# Side-chain choices in a minibinder against a phospholipase D-like protein

An arginine stands on a helix of the target, one turn from an aspartate, placing opposite charges side by side in the binding site. The target is a phospholipase D-like domain-containing protein from Alphaproteobacteria, and the binder has 68 residues, with a strand and two helices. All structures and binding effects described here come from computation, not from experiment.

Target sequence: MTLSRDLSVPWQSRPMQDVLQSLFLAELVSPGSQLWLLSAWVSDIEVVDNRARAFAGVRPDWPSAKIRLSGVIEALVTRGARVAIVMRDVDHNNPFLKRLEEIQRSARGHLGIALGEAAHEKTIVGDDYVFGGSMNLTHYGLTSNDEHMLLRVDPAAAARRRLAIDQRWKGALRWQ

Starting binder: SIEDFDFPFNLDDDLSVEERREAYDGLLEFFANIFFGRLGTTGTDDEHRLAADLLDALAAFFEDFLKE

The predicted pose of the binder on its target:
């Protein structure tokens, strides 16, 4: 079985790119208590399109370019948001992990990193929402079910998911 | 309380222009509820302005797609 399990997988539609970008920008403007990013595979993908300086009002320091995930995480922790990221301990993730460890040195305890087996899907959990996908029969080539992504706006569901994730990963998170 | 909201991430391109606009209007409303719920009456004027500026920027960014 071959799975795409990293954040470098191309988004299949503009709506998925728009939602991901919007979630990160929303966290920059009004951080929640903690942002969780779970992905088995991850690379430093471009997640915010600031080429036209569309977001200069929010981040005047950002260049006229696409902004990479590491740049967004750095901006979040610099403004004091807490970010926890879980990924597998695999060679693919090493370049991104090295970038995260650089950011962590100046994050003053705001960036937590755990290495271990993650779910089979991309999952982002804030205080008010869960953004994730599923791995149903898509593992066997059913294109109508590949990369199903759901944004669920539900603080109670988000709180339950955060409790489960925290219970599983809090002991593995390294905050320095 | 915040309402449950499921954004339609269907991989096919069956969404009508009206369905796309409704989905993106819902997304903007979701972010507005988060921003102004978290800021409430305790947020500063600058914080409210920043949130409003982001919503305007997102709406403008989405309009490329909504015009198609």
């Amino acid at each position: 079985m071959t799975l795409s399990r990293d954040l470098s997988v191309p988004w299949q539609s503009r709506p998925m790119q728009d939602v991901l970008q919007s979630l990160f920008l929303a966290e920059l403007v009004s951080p929640g208590s903690q942002l969780w990013l779970l992905s088995a595979w991850v690379s430093d993908i471009e997640v915010v399109d600031n080429r036209a300086r569309a977001f200069a009002g929010v981040r005047p320091d950002w260049p006229s370019a696409k902004i990479r995930l590491s740049g967004v995480i750095e901006a979040l922790v610099t403004r004091g948001a807490r970010v926890a990221i879980v990924m597998r301990d695999v060679d693919h993730n090493n370049p991104f992990l090295k970038r995260l460890e650089e950011i962590q040195r100046s994050a003053r305890g705001h960036l937590g990193i755990a290495l271990g087996e993650a779910a089979h899907e991309k999952t982002i959990v804030g205080d008010d929402y869960v953004f994730g996908g599923s791995m149903n029969l898509t593992h066997y080539g059913l294109t109508s079910n590949d990369e199903h992504m759901l944004l669920r706006v539900d603080p109670a569901a988000a709180a339950r998911r955060r409790l489960a994730i925290d219970q599983r990963w809090k002991g593995a998170l390294r905050w320095q | 309380s915040i309402e449950d909201f499921d954004f339609p991430f269907n991989l096919d391109d069956d969404l009508s222009v009206e369905e796309r606009r409704e989905a993106y209007d819902g997304l903007l409303e979701f972010f507005a509820n988060i921003f102004f719920g978290r800021l409430g009456t305790t947020g500063t004027d600058d914080e409210h302005r920043l949130a409003a500026d982001l919503l305007d920027a997102l709406a403008a960014f989405f309009e490329d797609f909504l015009k198609e």

Each variant is compared with the parent sequence, the best design up to that point. Mutations are always in the binder, and target residues are marked as such.

1. What does F65R do in the second helix, where F65 rests on target R14 and P15? Predicted affinity increases greatly, and this variant becomes the parent sequence. The pose shifts, R65 forms a salt bridge with target D18, and binder E68 forms another with target R14. These pairings probably outweigh repulsion between the arginines.

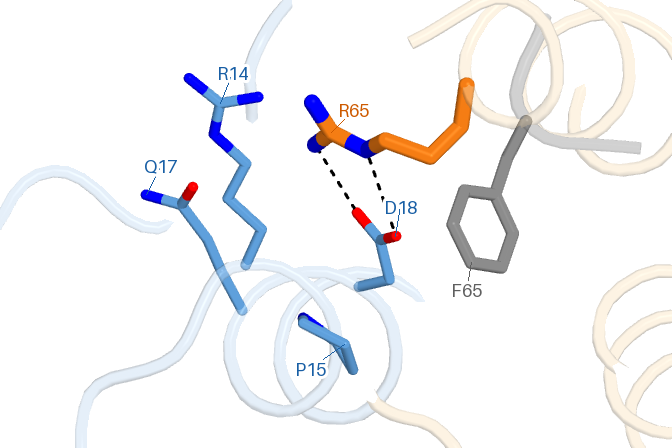
F65R near target R14, P15, Q17 and D18, with the old side chain gray, the new one orange and target residues blue. Throughout, dashed lines are the polar contacts of just the one model drawn; a bond that most other predictions lack is treated as absent in the text.

2. How does L54T fare, given that this second-helix leucine lies against target L25, V29, F55 and V58? It is predicted to be very harmful. In a shifted pose, T54 no longer reaches target V58, suggesting that incomplete coverage of this hydrophobic patch is costly.

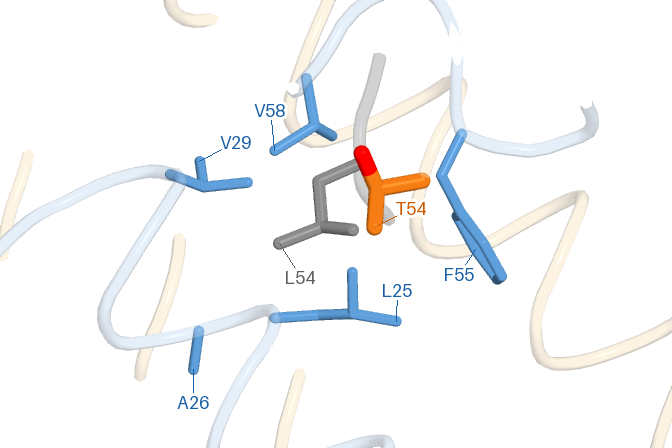
L54T with target L25, A26, V29, F55 and V58.

3. What follows from L39T, at a first-helix position that grazes target S30? Predicted affinity decreases sharply. T39 makes the same faint contact, which does not explain the result, although the pose moves and binder F35 leaves target V29.

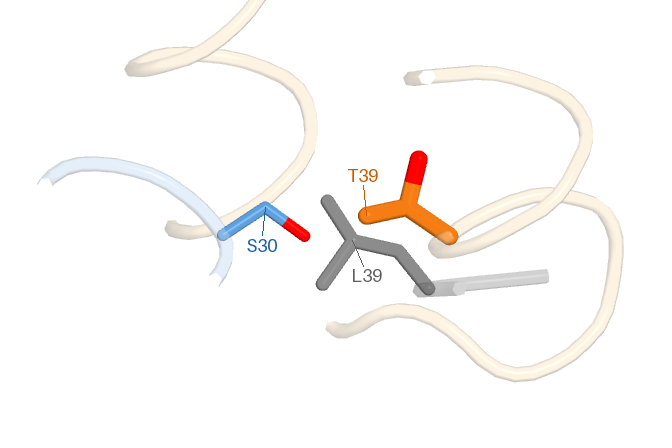
L39T beside target S30.

4. What happens with F5I, F31L, L50I and R65F together? Strand residue F5 brushes target L3; in the helices, F31 meets target S22, L23 and A26, L50 meets target V29 and V58, and R65 pairs with target D18. The set is predicted to diminish binding greatly. L31 keeps only target S22, and the salt bridges from binder positions 65 and 68 disappear. Reversing variant 1 is a likely contributor.

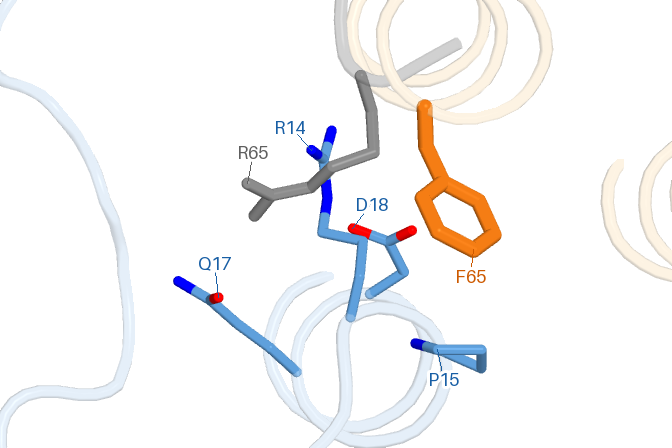
R65F with target R14, P15, Q17 and D18.

5. What about combining F9I, I34V, L54T and F61Y? F9 on the strand touches target L7, I34 in the first helix touches target D128 and Y129, L54 covers the hydrophobic patch, and F61 meets target Q21, D49 and F55. Predicted affinity decreases. I9 gains a backbone hydrogen bond with target M149, but V34 makes only faint contact, and T54 and Y61 both lose target F55. Looser helix packing may be responsible.

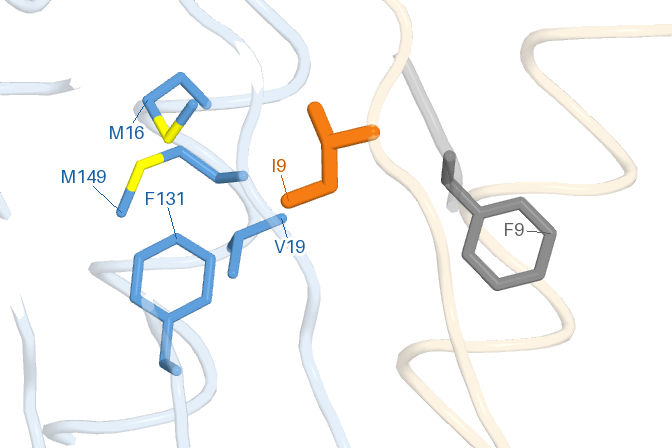
F9I with target M16, V19, F131 and M149, the old binder overlaid on the new pose.

6. How do F5M, Y24H and L54T act together? F5 grazes target L3, first-helix Y24 leans on and hydrogen-bonds to target D18, and L54 sits on its patch. The combination is predicted to be harmful. H24 keeps only the hydrogen bond, M5 has no steady partner, and T54 loses target L25 and F55, again suggesting a loss of packing.

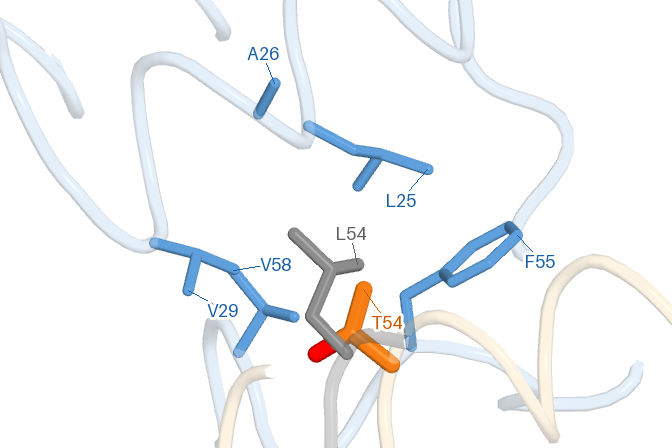
L54T among target L25, A26, V29, F55 and V58.

7. What is the effect of L11Y, in a loop that contacts target V9? It is predicted to be harmless, with no clear gain. The pose shifts and Y11 finds no lasting contact, so the leucine's contact probably contributes little in this parent sequence.

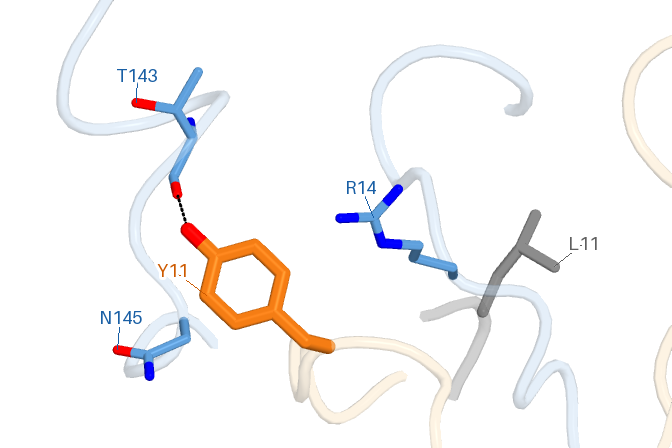
L11Y with target R14, T143 and N145, the old binder overlaid on the new pose.

8. What comes of D4N, F31L, F35I and L50F? Loop residue D4 has no steady partner, F31 and F35 line the target from S22 to S30, and L50 touches target V29 and V58. Predicted affinity is about unchanged. L31 and F50 engage less, while N4 reaches target D154 and I35 makes a backbone hydrogen bond to target S30. Gains and losses may cancel.

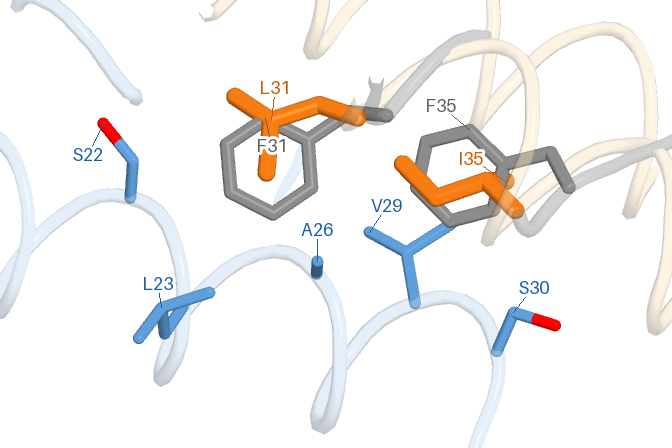
F35I and F31L with target S22, L23, A26, V29 and S30.

9. How does the binder respond to N10H, F62Y and R65Y? N10 on the strand lacks a regular contact, while F62 and R65 both meet target D18. Predicted affinity decreases steeply. H10 and Y62 add hydrogen bonds to target E147 and S22, respectively, but Y65 settles on target R14 and P15 as phenylalanine does. Losing the salt bridges from binder positions 65 and 68 plausibly dominates.

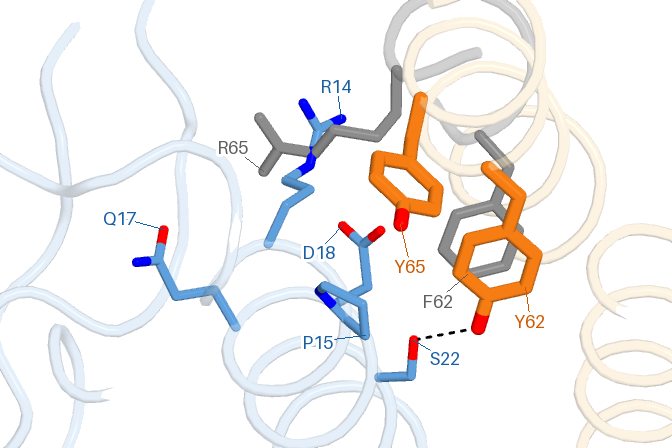
R65Y and F62Y with target R14, P15, Q17, D18 and S22.

10. What do E3Y, F9Y, E29A and F61H do? Neither glutamate steadily contacts the target; F9 touches target L7, and F61 touches target Q21, D49 and F55. The mutations are predicted to be very harmful. The binder cannot be placed reliably, so contacts offer no explanation.

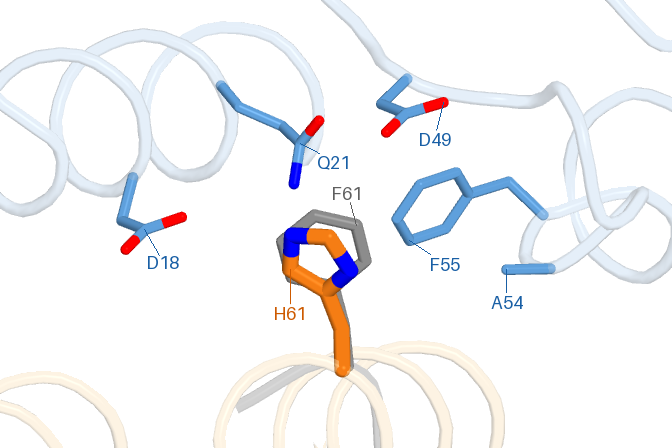
F61H with target D18, Q21, D49, A54 and F55.

11. What if the strand takes F5M, F7V and F9I, and the following loop takes D14N? F5 brushes target L3 and F9 touches target L7, while F7 and D14 have no stable partners. The set is predicted to boost binding greatly and joins R65 in the parent sequence. V7 makes a backbone hydrogen bond to target R5, and the I9 backbone pairs with target D6 and S8. Valine and isoleucine favor extended strands, which may help, though no mutation is tested alone.

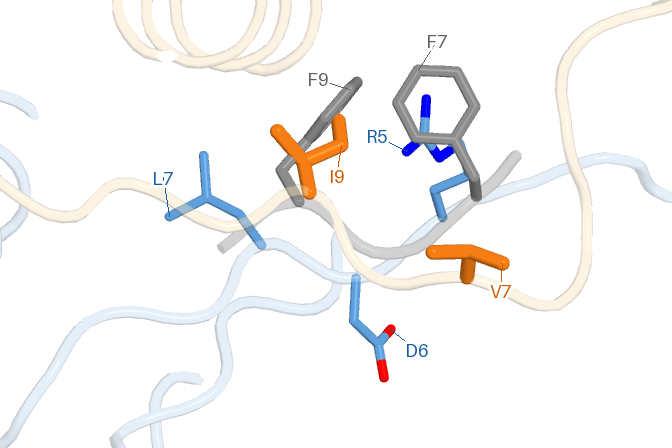
F9I and F7V with target R5, D6 and L7.

12. Where do D4N, R20K, L27Y and D53L lead? D4 skims target R5; in the helices, R20 lies near target R14, L27 contacts target L7 and V19, and D53 skims target G57 and V58. Predicted affinity decreases. Y27 loses target L7, N4 hydrogen-bonds to target D154, and the strand gives up contacts with target R5 and D6. The bulkier tyrosine may fit poorly, but the cause is not isolated.

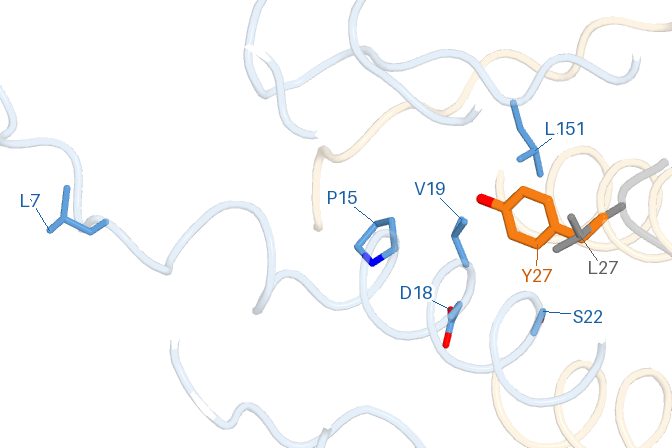
L27Y with target L7, P15, D18, V19, S22 and L151.

13. What does the charge reversal R65E do, where the arginine touches target R14 and pairs with target D18? It is predicted to diminish binding severely. E65 forms a salt bridge with target R14 but puts negative charge beside target D18, against which binder Y24 no longer packs. Repulsion from the aspartate appears to cost more than the new bridge returns.

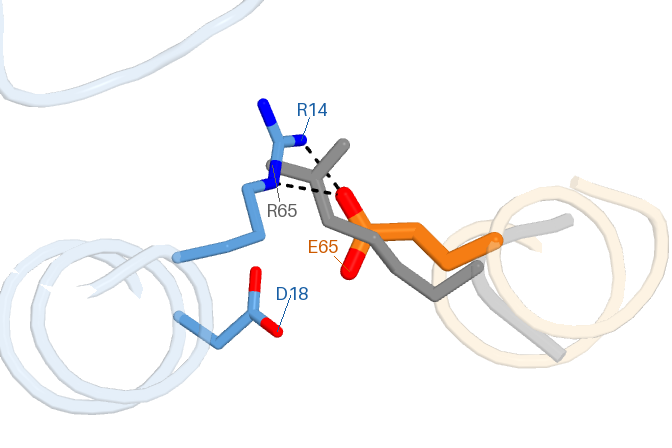
R65E with target R14 and D18.

14. How do F35A, L54T and R65H fare together? F35 lies on target A26, V29 and S30, L54 covers the hydrophobic patch, and R65 pairs with target D18. The set is predicted to be helpful and enters the parent sequence. In a shifted pose, the A35 backbone hydrogen-bonds to target S30, H65 hydrogen-bonds to target R14, and the strand lies along target M149 to V153. T54 here spans the whole patch, unlike in variants 2, 5 and 6, so the benefit may come from the overall fit.

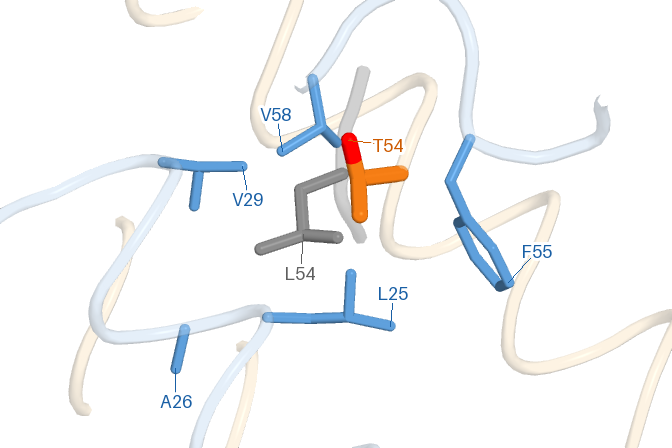
L54T alongside target L25, A26, V29, F55 and V58.

15. What results from D13Y, F31D and L39S? Loop residue D13 skims target S13 to P15, F31 rests on target L25, A26 and V29, and L39 grazes target S30. They are predicted to diminish binding. D31 touches only target S22, and binder I34 and A35 lose contacts. A short, charged side chain is probably a poor match for this nonpolar surface.

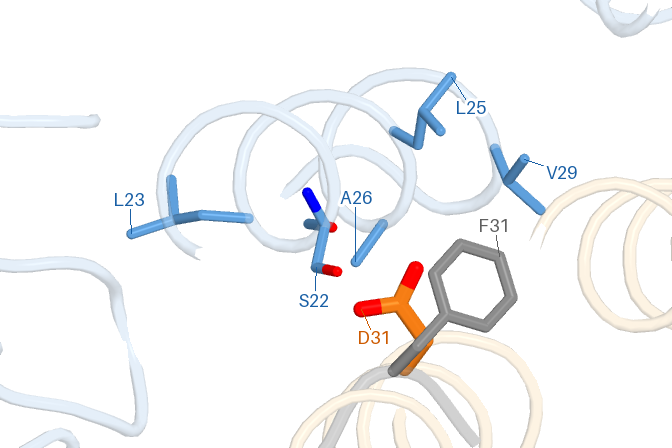
F31D with target S22, L23, L25, A26 and V29.

16. What about R38F, A57G and F62E? First-helix R38 forms salt bridges with target E27 and D128 and hydrogen-bonds to the backbone of target S30; A57 meets target A54 and F55, and F62 meets target D18. Predicted affinity decreases greatly. No dependable pose emerges, so lost salt bridges, a helix loosened by glycine and repulsion from target D18 remain only possibilities.

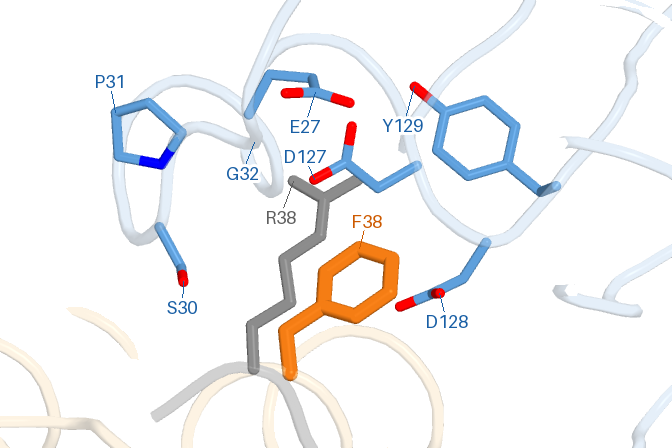
R38F with target E27, S30, P31, G32, D127, D128 and Y129.

17. What is the effect of L27P, F30K, R38P and H65S? L27 contacts target D18, V19 and S22, F30 contacts target L23, Y129, L151 and V153, R38 bridges target E27 and D128, and H65 meets target R14. The set is predicted to be very harmful. S65 hydrogen-bonds to target R14 and D18, but P38 forms no salt bridges, and P27 and K30 lose packing. The prolines probably also disrupt the first helix.

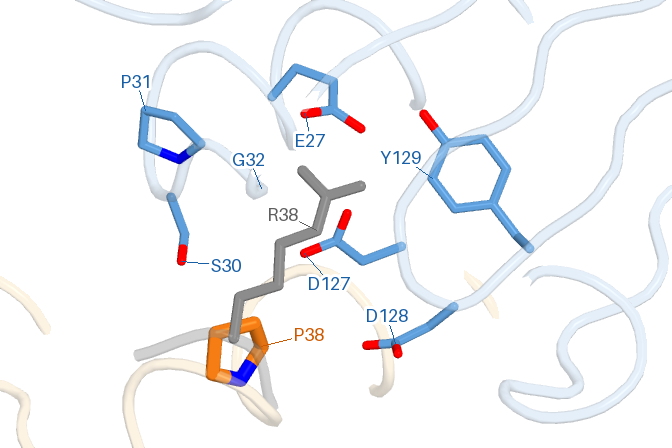
R38P with target E27, S30, P31, G32, D127, D128 and Y129.

18. How do D4Q, I9M, D13A and F31R perform? D4 sits near the like charge of target D154, I9 touches target V19 and pairs with target M149, D13 skims target S13 to P15, and F31 covers target L25, A26 and V29. Predicted affinity decreases sharply. M9 preserves the backbone pairing, but R31 keeps only target A26, and binder L50 loses target V29. As in variant 15, charge at position 31 is a likely contributor.

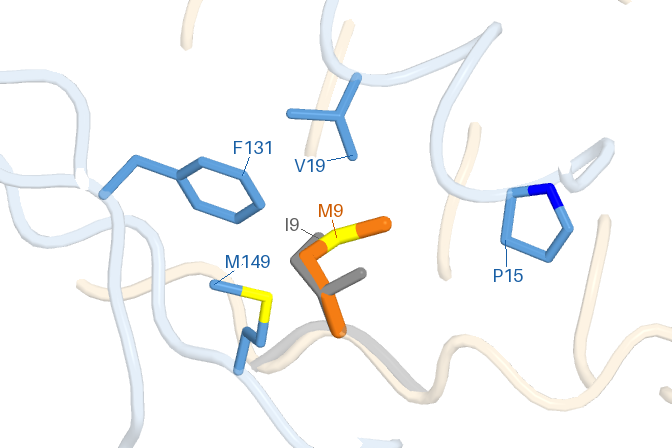
I9M with target P15, V19, F131 and M149.

The best design overall is variant 14, with predicted affinity far above that of the starting binder. Relative to the start, it carries F5M, F7V, F9I, D14N, F35A, L54T and F65H.

Final binder: SIEDMDVPINLDDNLSVEERREAYDGLLEFFANIAFGRLGTTGTDDEHRLAADTLDALAAFFEDHLKE

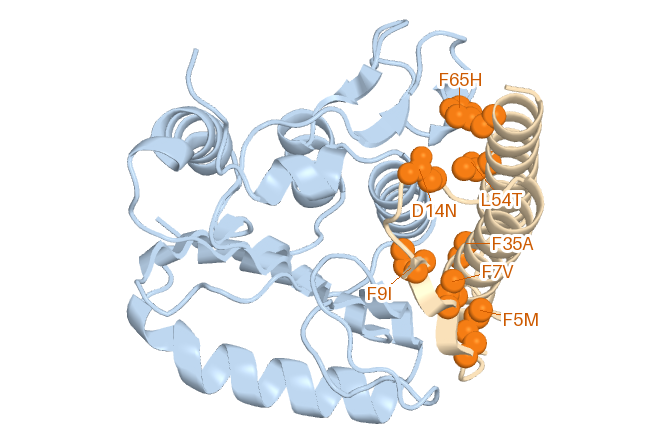
The whole final complex, with the target pale blue, the binder pale orange and side chains that differ from the start as orange spheres.

The predictions favor a binder that combines strand pairing, hydrophobic helix faces and well-placed polar groups. In the final model, binder M5, V7, I9 and L11 pair through their backbones with target V153, L151, M149 and E147, respectively. Methionine, valine and isoleucine are favored as a set over phenylalanines at positions 5, 7 and 9.

On the helices, the predictions favor nonpolar side chains at binder positions 27, 30, 31, 34 and 50, with F61 and F62 retained. Position 54 should cover target L25, V29, F55 and V58; threonine does so only alongside F35A and R65H. Binder R38 suits the acidic target pair E27 and D128. Position 65 does best with arginine facing target D18 or, in the final combination, histidine facing target R14.

The predictions argue against phenylalanine or glutamate at binder position 65, threonine at 39, and L54T alone. With less certainty, because these mutations come in groups, they also disfavor charge at 30 or 31, loss of R38, and proline in the first helix.